Student: The target is starch synthase from the Bacteroidota/Chlorobiota group.

Target sequence: MRVLFVAGEVAPFSETTPTSQVLRTLPEALQEHKEVEPRILMPRYGVVSERRNRLHEVIRLSGAEIEAGSAKDTLKVKVASIPGIRLQVYFMDSVHFFKRKGLHADRRTGADFADNPARALFFARAAFSTVENLGWRPDVVHAAGWISAFVPHVLHMELGENELFAGVRTVFTPDGPDGYVHEVTEAEVQELGLPADMAGQTMRQIGLSTANAAAYATPDAPADGEPDGPQLGDDPEALADIAAELYASLDPALAA

Starting nanobody, numbered sequentially along the chain: EVQLVESGGGLVQPGGSLTLSCAASGFTFSDYLMAWYRQAPGKKRELVAFILPDDIADYMDSVKGRFTISRDNAKNSVYLQMNSLRAEDTAVYYCAADESKRGKISWGQGTLVTVSS

Computed backbone of the complex, before any changes:
Amino acid sequence: MRVLFVAGEVAPFSETTPTSQVLRTLPEALQEHKEVEPRILMPRYGVVSERRNRLHEVIRLSGAEIEAGSAKDTLKVKVASIPGIRLQVYFMDSVHFFKRKGLHADRRTGADFADNPARALFFARAAFSTVENLGWRPDVVHAAGWISAFVPHVLHMELGENELFAGVRTVFTPDGPDGYVHEVTEAEVQELGLPADMAGQTMRQIGLSTANAAAYATPDAPADGEPDGPQLGDDPEALADIAAELYASLDPALAA
Amino acid sequence: EVQLVESGGGLVQPGGSLTLSCAASGFTFSDYLMAWYRQAPGKKRELVAFILPDDIADYMDSVKGRFTISRDNAKNSVYLQMNSLRAEDTAVYYCAADESKRGKISWGQGTLVTVSS
Repeated sequence: MRVLFVAGEVAPFSETTPTSQVLRTLPEALQEHKEVEPRILMPRYGVVSERRNRLHEVIRLSGAEIEAGSAKDTLKVKVASIPGIRLQVYFMDSVHFFKRKGLHADRRTGADFADNPARALFFARAAFSTVENLGWRPDVVHAAGWISAFVPHVLHMELGENELFAGVRTVFTPDGPDGYVHEVTEAEVQELGLPADMAGQTMRQIGLSTANAAAYATPDAPADGEPDGPQLGDDPEALADIAAELYASLDPALAA
Repeated sequence: EVQLVESGGGLVQPGGSLTLSCAASGFTFSDYLMAWYRQAPGKKRELVAFILPDDIADYMDSVKGRFTISRDNAKNSVYLQMNSLRAEDTAVYYCAADESKRGKISWGQGTLVTVSS
């Protein structure tokens, strides 16, 4: 089974949310304890130092022009090993969308970036552009965090006719109760070409409502009206068991 | 001056195995992402595999499970073990160094692999 993790944060590169620790632990645990081949993508935020983290550009995977609303930029794909384990992270690098001093907000001013929905749409499109260039079909896409909230939508609605991604299932894991909250506006929906019914929804709500299933990084839990889903804790073997069972439940062929 | 010299190409039967080698000089080898590319007649040059300085590697899907990239930083060398060879693997194989600071790839001259009965 092939699982693509599309994460807002992966420890130790970025670790302001509980999902960052899950995304460090779960892919390794799946590779070690299950017949799972993971791949991990995250944004290269400007605060993620290329030199300190030993990022290497993969020039062959770089160069795609990705649009999000009225803006576009050239994607650069960079890679680094996760310290202490035998896995790597592919970084979606963009000067326009990600080379900033902060994740969702400017570190100096505390103000949220006005174009965070555009940044999320860019990230989702960049993620699928990268795996398409690798010729690598995931069986499951597991999106985590607010910046990944458009990943299920892009896969199911924008890439629905793409034969490489036919039958791919999605899981969404939100940032948790202390995470960034943004309610998408009607203007943003129109600028980004998103479905009109996304207006008035938070990034959390969009990710949960468009994915095939949900999973929650402890201590997060589903709110009233949110889909049920398993808790993703900190024990590697239990985490692998829980996630593998969830992934198998999404595809009848995988459940056999 | 960056120099990459491939060796080990040749004629092999389908289902056979071959090991390519690349000797590198003129740069700090242990700091570089190294890769193998191939170019079949009339086709664009395509990535086969790449390997980080700490030996973590990835592969194009068409060769995964059949090919293994490795490196020896002490000998400034990168290798491609090719197993279960198929006619479609026939190509000139190029060693490459990803010079990300300069935004370019340095290439070897290539070594020919022919898979034929």

Tutor: Every structure and every effect on binding here is a computational prediction, not a measurement.

Student: The first variant swaps binder phenylalanine 50 to leucine and aspartate 98 to lysine. Phe50, in CDR2, rests against target Val58 and Tyr90; Asp98, in CDR3, touches target Ile59 and hydrogen-bonds to its backbone. Would this be predicted to bind less well than the starting design?

Tutor: Yes, far less well in the prediction, which finds no reliable bound arrangement. Losing the aromatic ring or the backbone bond could be responsible, but the swaps can't be separated.

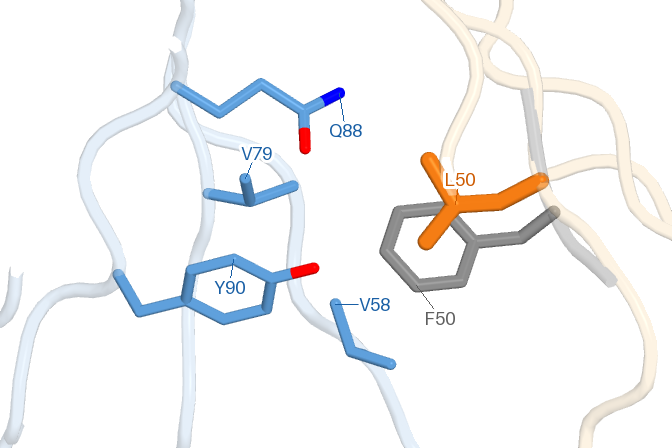
Phenylalanine 50 to leucine, with the old side chain gray, the new one orange, and target Val58, Val79 and Tyr90 blue. Here and below, any dashes link polar atoms that lie close in one sampled model; a bond that most other predictions lack is treated as absent in the text.

Student: Binder Ala57 grazes target Gln88, and binder Ser100 lies against target Glu57. Any predicted binding benefit from alanine 57 to valine with serine 100 to threonine?

Tutor: None. The pair is a large predicted liability, and the binder's placement becomes uncertain. Both swaps add a branch near the backbone, so either might crowd its site.

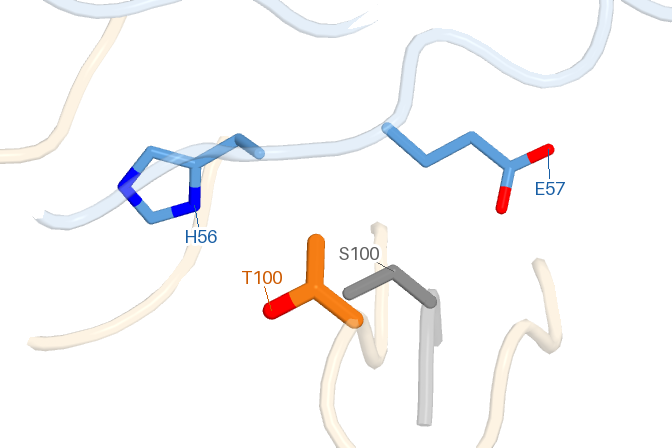
Serine 100 to threonine, near target His56 and Glu57.

Student: Binder Asp58, in CDR2, forms a salt bridge with target Arg39 and a hydrogen bond with Tyr90. True or false: aspartate 58 to glutamate strengthens modelled binding.

Tutor: False; predicted binding is essentially unchanged, so aspartate stays. Glutamate adds some packing against target Tyr90, but seems to do much the same job, keeping both polar contacts.

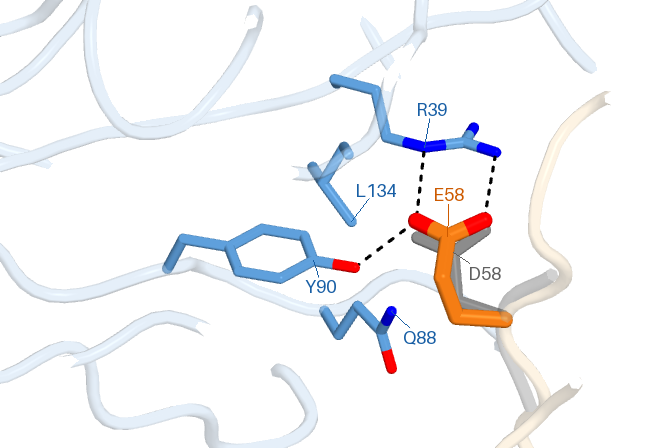
Aspartate 58 to glutamate, with target Arg39, Gln88, Tyr90 and Leu134.

Student: Take aspartate 58 to lysine with aspartate 98 to tyrosine, replacing the acids that hold target Arg39 and the Ile59 backbone. Would predicted binding be weaker than for the running best, or stronger?

Tutor: Much weaker by prediction, and no credible complex emerges. Lysine may repel target Arg39, and tyrosine may be too bulky beside Ile59, though neither swap is isolated.

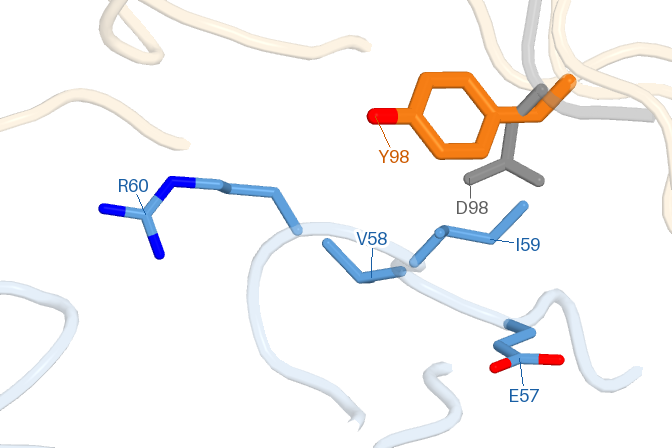
Aspartate 98 to tyrosine, laid onto the earlier design's pose beside target Glu57, Val58, Ile59 and Arg60.

Student: Binder Leu52, in CDR2, nestles against target His56, Val79 and Ala80, while Gly103, in CDR3, only brushes target Ile59. Could leucine 52 to histidine with glycine 103 to serine weaken the modelled interaction?

Tutor: Unlikely; it is predicted to strengthen it, and this becomes the running best. His52 hydrogen-bonds to target His56 and the Arg54 backbone, while Ser103 makes only glancing contacts. Binder Asp54 trades its bond to target Ser81 for a salt bridge with target Arg54, and binder Asp31 and Ser100 gain hydrogen bonds. The added polar contacts may help, but neither swap can take the credit alone.

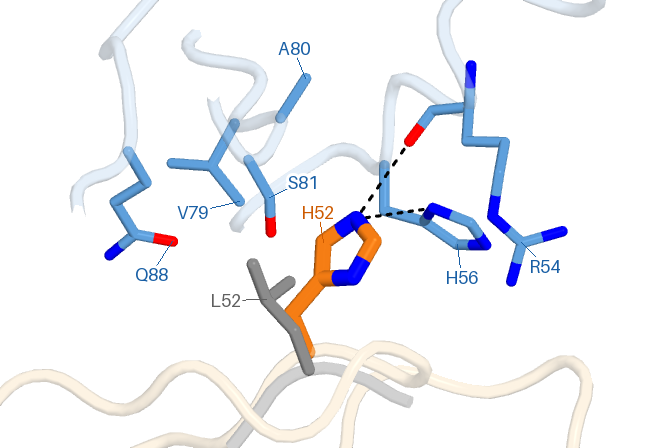
Leucine 52 to histidine, among target Arg54, His56, Val79 and Ala80.

Student: Binder Asp58 still holds target Arg39 and Tyr90. Would the aspartate 58 to glutamate variant now be expected to bind less well than the running best?

Tutor: Yes, less well by prediction, so it is dropped. Glu58 keeps the salt bridge but hydrogen-bonds to target Gln88 instead of Tyr90, and binder His52 loses both hydrogen bonds. The longer side chain may nudge CDR2 out of the position that histidine needs.

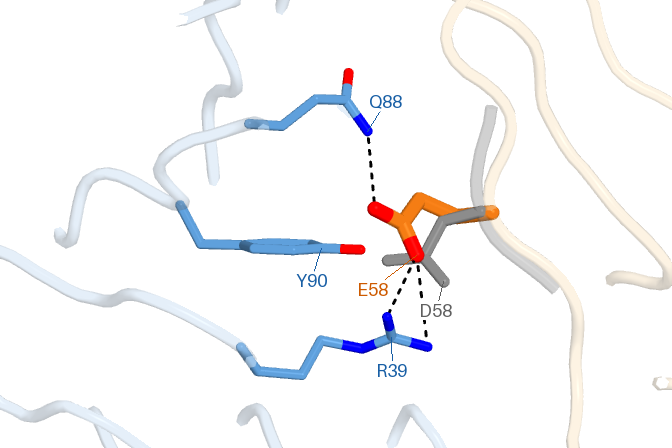
Aspartate 58 to glutamate, beside target Arg39, Gln88 and Tyr90.

Student: Binder Ile56, in CDR2, leans on target Arg86 and Gln88. Any computed binding benefit from isoleucine 56 to glycine?

Tutor: Yes, a predicted benefit, and the swap is carried forward. Gly56 hardly reaches target Ser81 and Gln88, and binder Asp55 loses its backbone bond to target Arg86, so the contacts don't explain the gain. Perhaps glycine lets the loop turn with less strain.

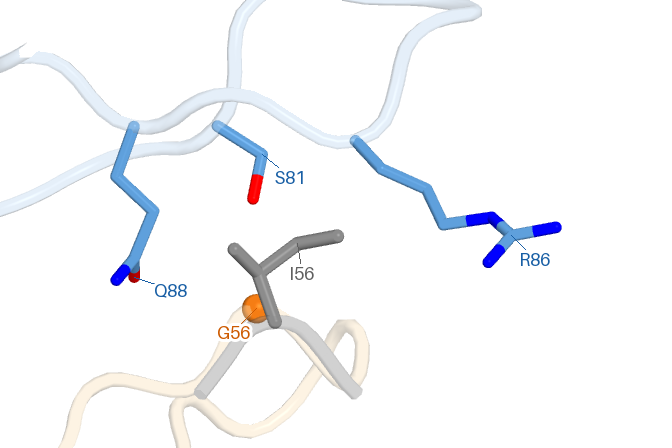
Isoleucine 56 to glycine, near target Ser81, Arg86 and Gln88.

Student: Binder Pro53 sits against target His56, and the backbone of binder Ala57 now hydrogen-bonds to target Gln88. True or false: proline 53 to histidine with alanine 57 to threonine strengthens predicted binding.

Tutor: False; modelled binding gets far weaker, with no dependable fit to the target. Proline may set the shape of CDR2, or position 57 may lack room for a branched side chain. The earlier valine fits that second idea, but it too came paired with another swap.

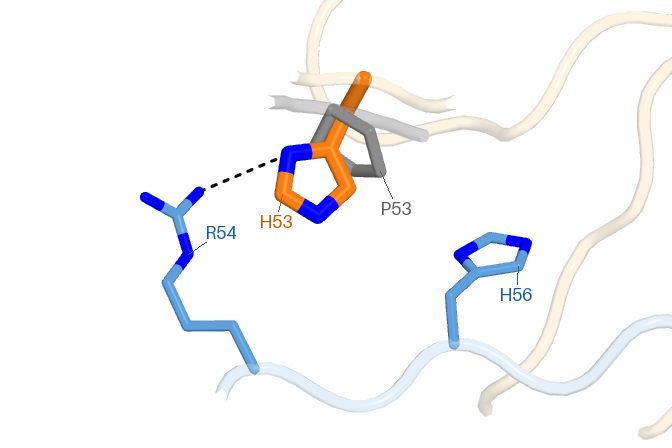
Proline 53 to histidine, next to target Arg54 and His56.

Student: Binder His52 bonds to target His56 and the Arg54 backbone, and touches Val79. Would reverting histidine 52 to leucine make computed binding weaker than for the running best, or stronger?

Tutor: Stronger, the prediction says, so the running best now has Leu52, Gly56 and Ser103. Leucine again covers target His56, Val79 and Ala80, and binder Asp54 returns from target Arg54 to Ser81. Nonpolar packing seems to suit this patch. The earlier gain may therefore have come from Ser103, although Gly56 could have changed what position 52 prefers.

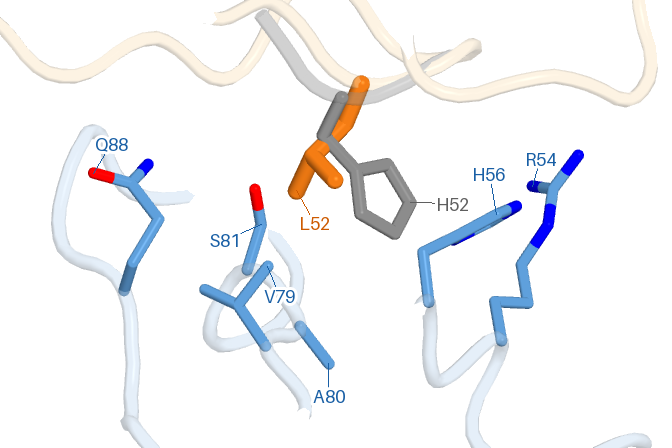
Histidine 52 to leucine, among target Arg54, His56, Val79 and Ala80.

Student: Binder Leu33, in CDR1, also contacts target His56. Could leucine 33 to valine weaken the predicted interaction?

Tutor: Unlikely; it is expected to stay similar, and Leu33 remains. Valine still reaches target His56, so a smaller nonpolar side chain apparently suffices.

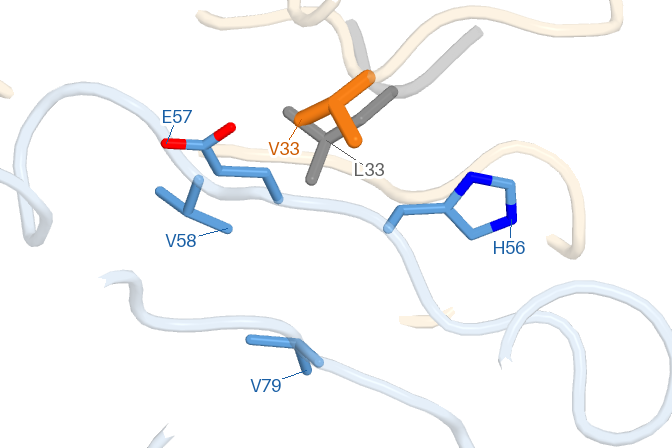
Leucine 33 to valine, with target His56, Glu57, Val58 and Val79.

Student: Binder Asp54, in CDR2, hydrogen-bonds to target Ser81. Would the aspartate 54 to leucine variant be expected to bind less well than the running best?

Tutor: Yes, the predicted loss is large. Leucine lies against target Arg54 but can form neither the Ser81 bond nor the alternative salt bridge, which probably makes it a poor match for this polar spot.

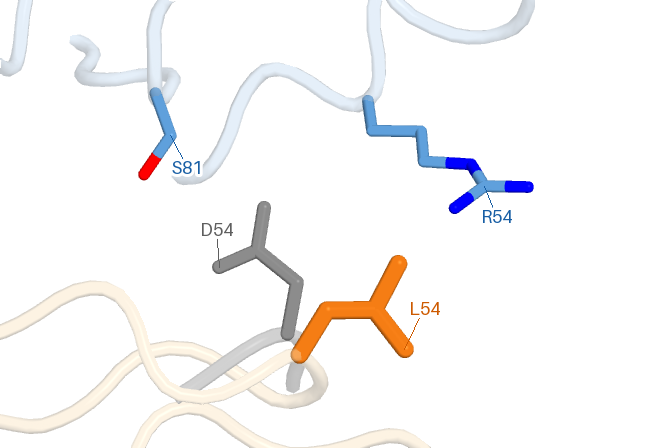
Aspartate 54 to leucine, beside target Arg54 and Ser81.

Student: Back to binder Leu52, on target His56, Val79 and Ala80. Any modelled binding benefit from leucine 52 to threonine?

Tutor: No benefit and no harm are predicted, so leucine stays. Threonine only skims the patch, but binder Asp54 switches to a salt bridge with target Arg54, and binder Ala57 gains a backbone bond to target Gln88. Such rearrangements may offset the lost contacts.

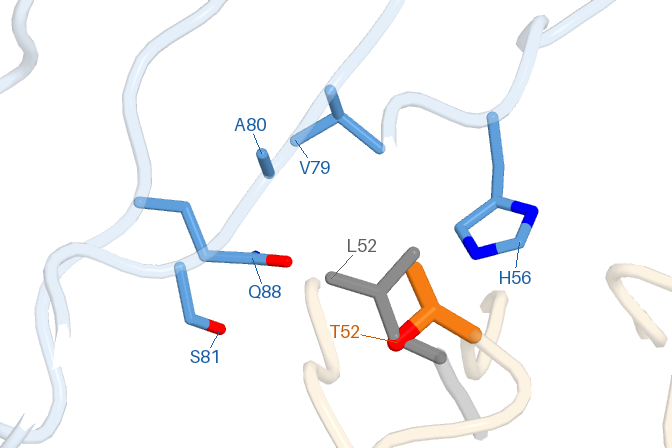
Leucine 52 to threonine, near target His56, Val79, Ala80 and Gln88.

Student: Binder Asp58 pairs with target Arg39 and Tyr90, while binder Ser103 just brushes target Glu57, Ile59 and Lys76. True or false: aspartate 58 to glutamate with serine 103 to glutamine strengthens predicted binding.

Tutor: True, computed binding improves, and both swaps join the running best. Glu58 keeps the salt bridge and hydrogen bond while lying against target Gln88 and Tyr90, and Gln103 hydrogen-bonds to target Glu57. Glutamine's reach is a plausible explanation, since glutamate alone was neutral or harmful, but those variants had different backgrounds, so the credit stays unresolved.

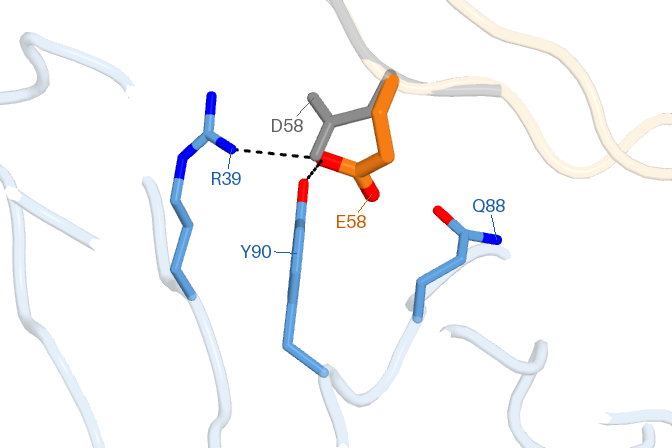
Aspartate 58 to glutamate, facing target Arg39, Gln88 and Tyr90.

Student: In CDR3, Glu99 grazes target Ile59, and Ser100 hydrogen-bonds to target Glu57. Would glutamate 99 to tryptophan with serine 100 to tyrosine make modelled binding weaker than for the running best, or stronger?

Tutor: It is predicted to be weaker, so neither swap is kept. Trp99 still scarcely meets target Ile59, and Tyr100 touches target Glu57 without the hydrogen bond. The rings seem to add bulk while costing a polar contact.

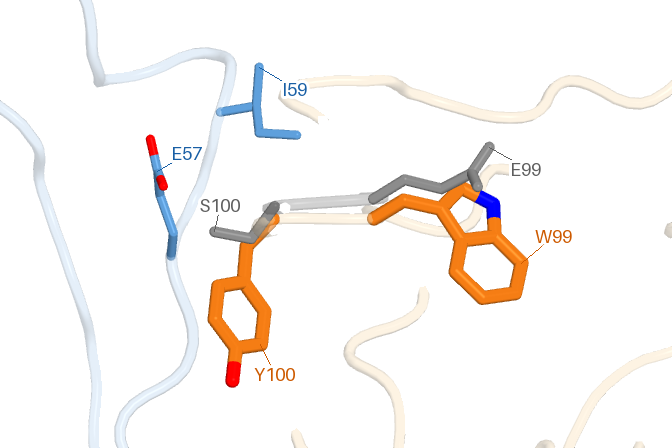
Serine 100 to tyrosine and glutamate 99 to tryptophan, with target Glu57 and Ile59.

Student: Could binder aspartate 54 to arginine, replacing the partner of target Ser81, weaken the computed interaction?

Tutor: Yes, it is predicted to weaken it, so aspartate stays. The new arginine lies against target Arg54, bringing like charges together, and the Ser81 bond is gone. Uncharged leucine cost even more in its variant, so losing aspartate's polar contacts may matter more than repulsion.

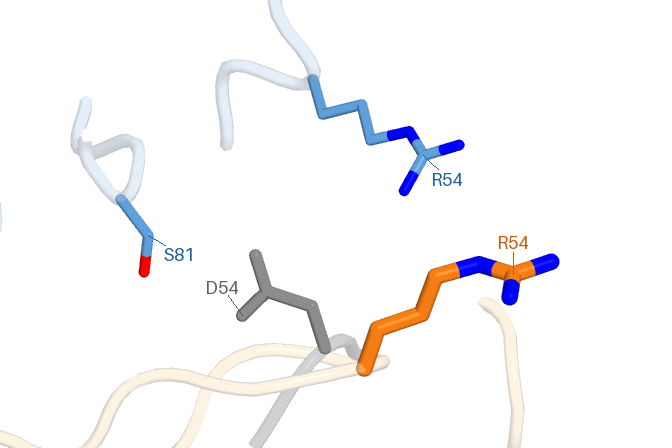
Aspartate 54 to arginine, beside target Arg54 and Ser81.

Student: Which design comes out best overall?

Tutor: The one with isoleucine 56 to glycine, aspartate 58 to glutamate and glycine 103 to glutamine. It is predicted to bind far better than the start, with a confidently modelled interface.

Final sequence: EVQLVESGGGLVQPGGSLTLSCAASGFTFSDYLMAWYRQAPGKKRELVAFILPDDGAEYMDSVKGRFTISRDNAKNSVYLQMNSLRAEDTAVYYCAADESKRQKISWGQGTLVTVSS

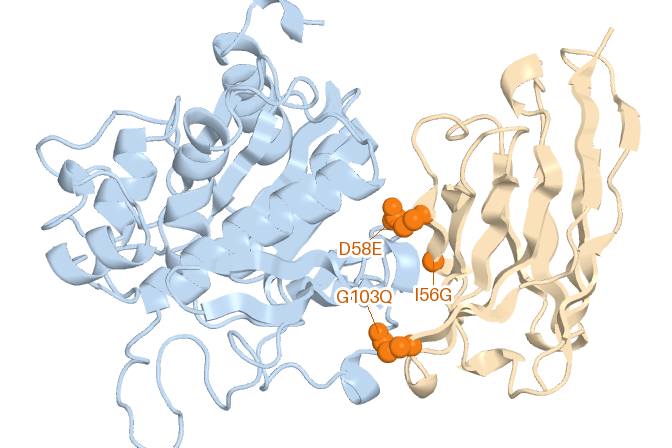
The whole final complex, with the target pale blue, the binder pale orange, and side chains that differ from the start as orange spheres.

Student: What does this target want from a binder?

Tutor: The predictions favor a CDR2 that combines nonpolar packing with two acids. Binder Phe50, Leu52 and Pro53, helped by Leu33, cover the target surface around His56, Val58, Val79 and Tyr90, though threonine at 52 and valine at 33 are tolerated. Aspartate at 54 serves target Ser81 or Arg54, and an acid at 58 meets target Arg39, its best length depending on the rest of the design. At binder position 56, glycine is preferred to isoleucine.

In the favored CDR3, Asp98 and Ile105 hold target Ile59, while polar Ser100 and Gln103 bond to target Glu57. The framework contributes too: Tyr37 and Leu47 rest on target Arg60, Met60 meets target Leu134, and Asp61 and Lys64 form salt bridges with target Arg2 and Glu37.

The predictions argue against leucine or arginine at binder position 54. From paired swaps only, they also caution against lysine at 58, branching at 57, large rings at 99 and 100, and replacing Phe50, Pro53 or Asp98.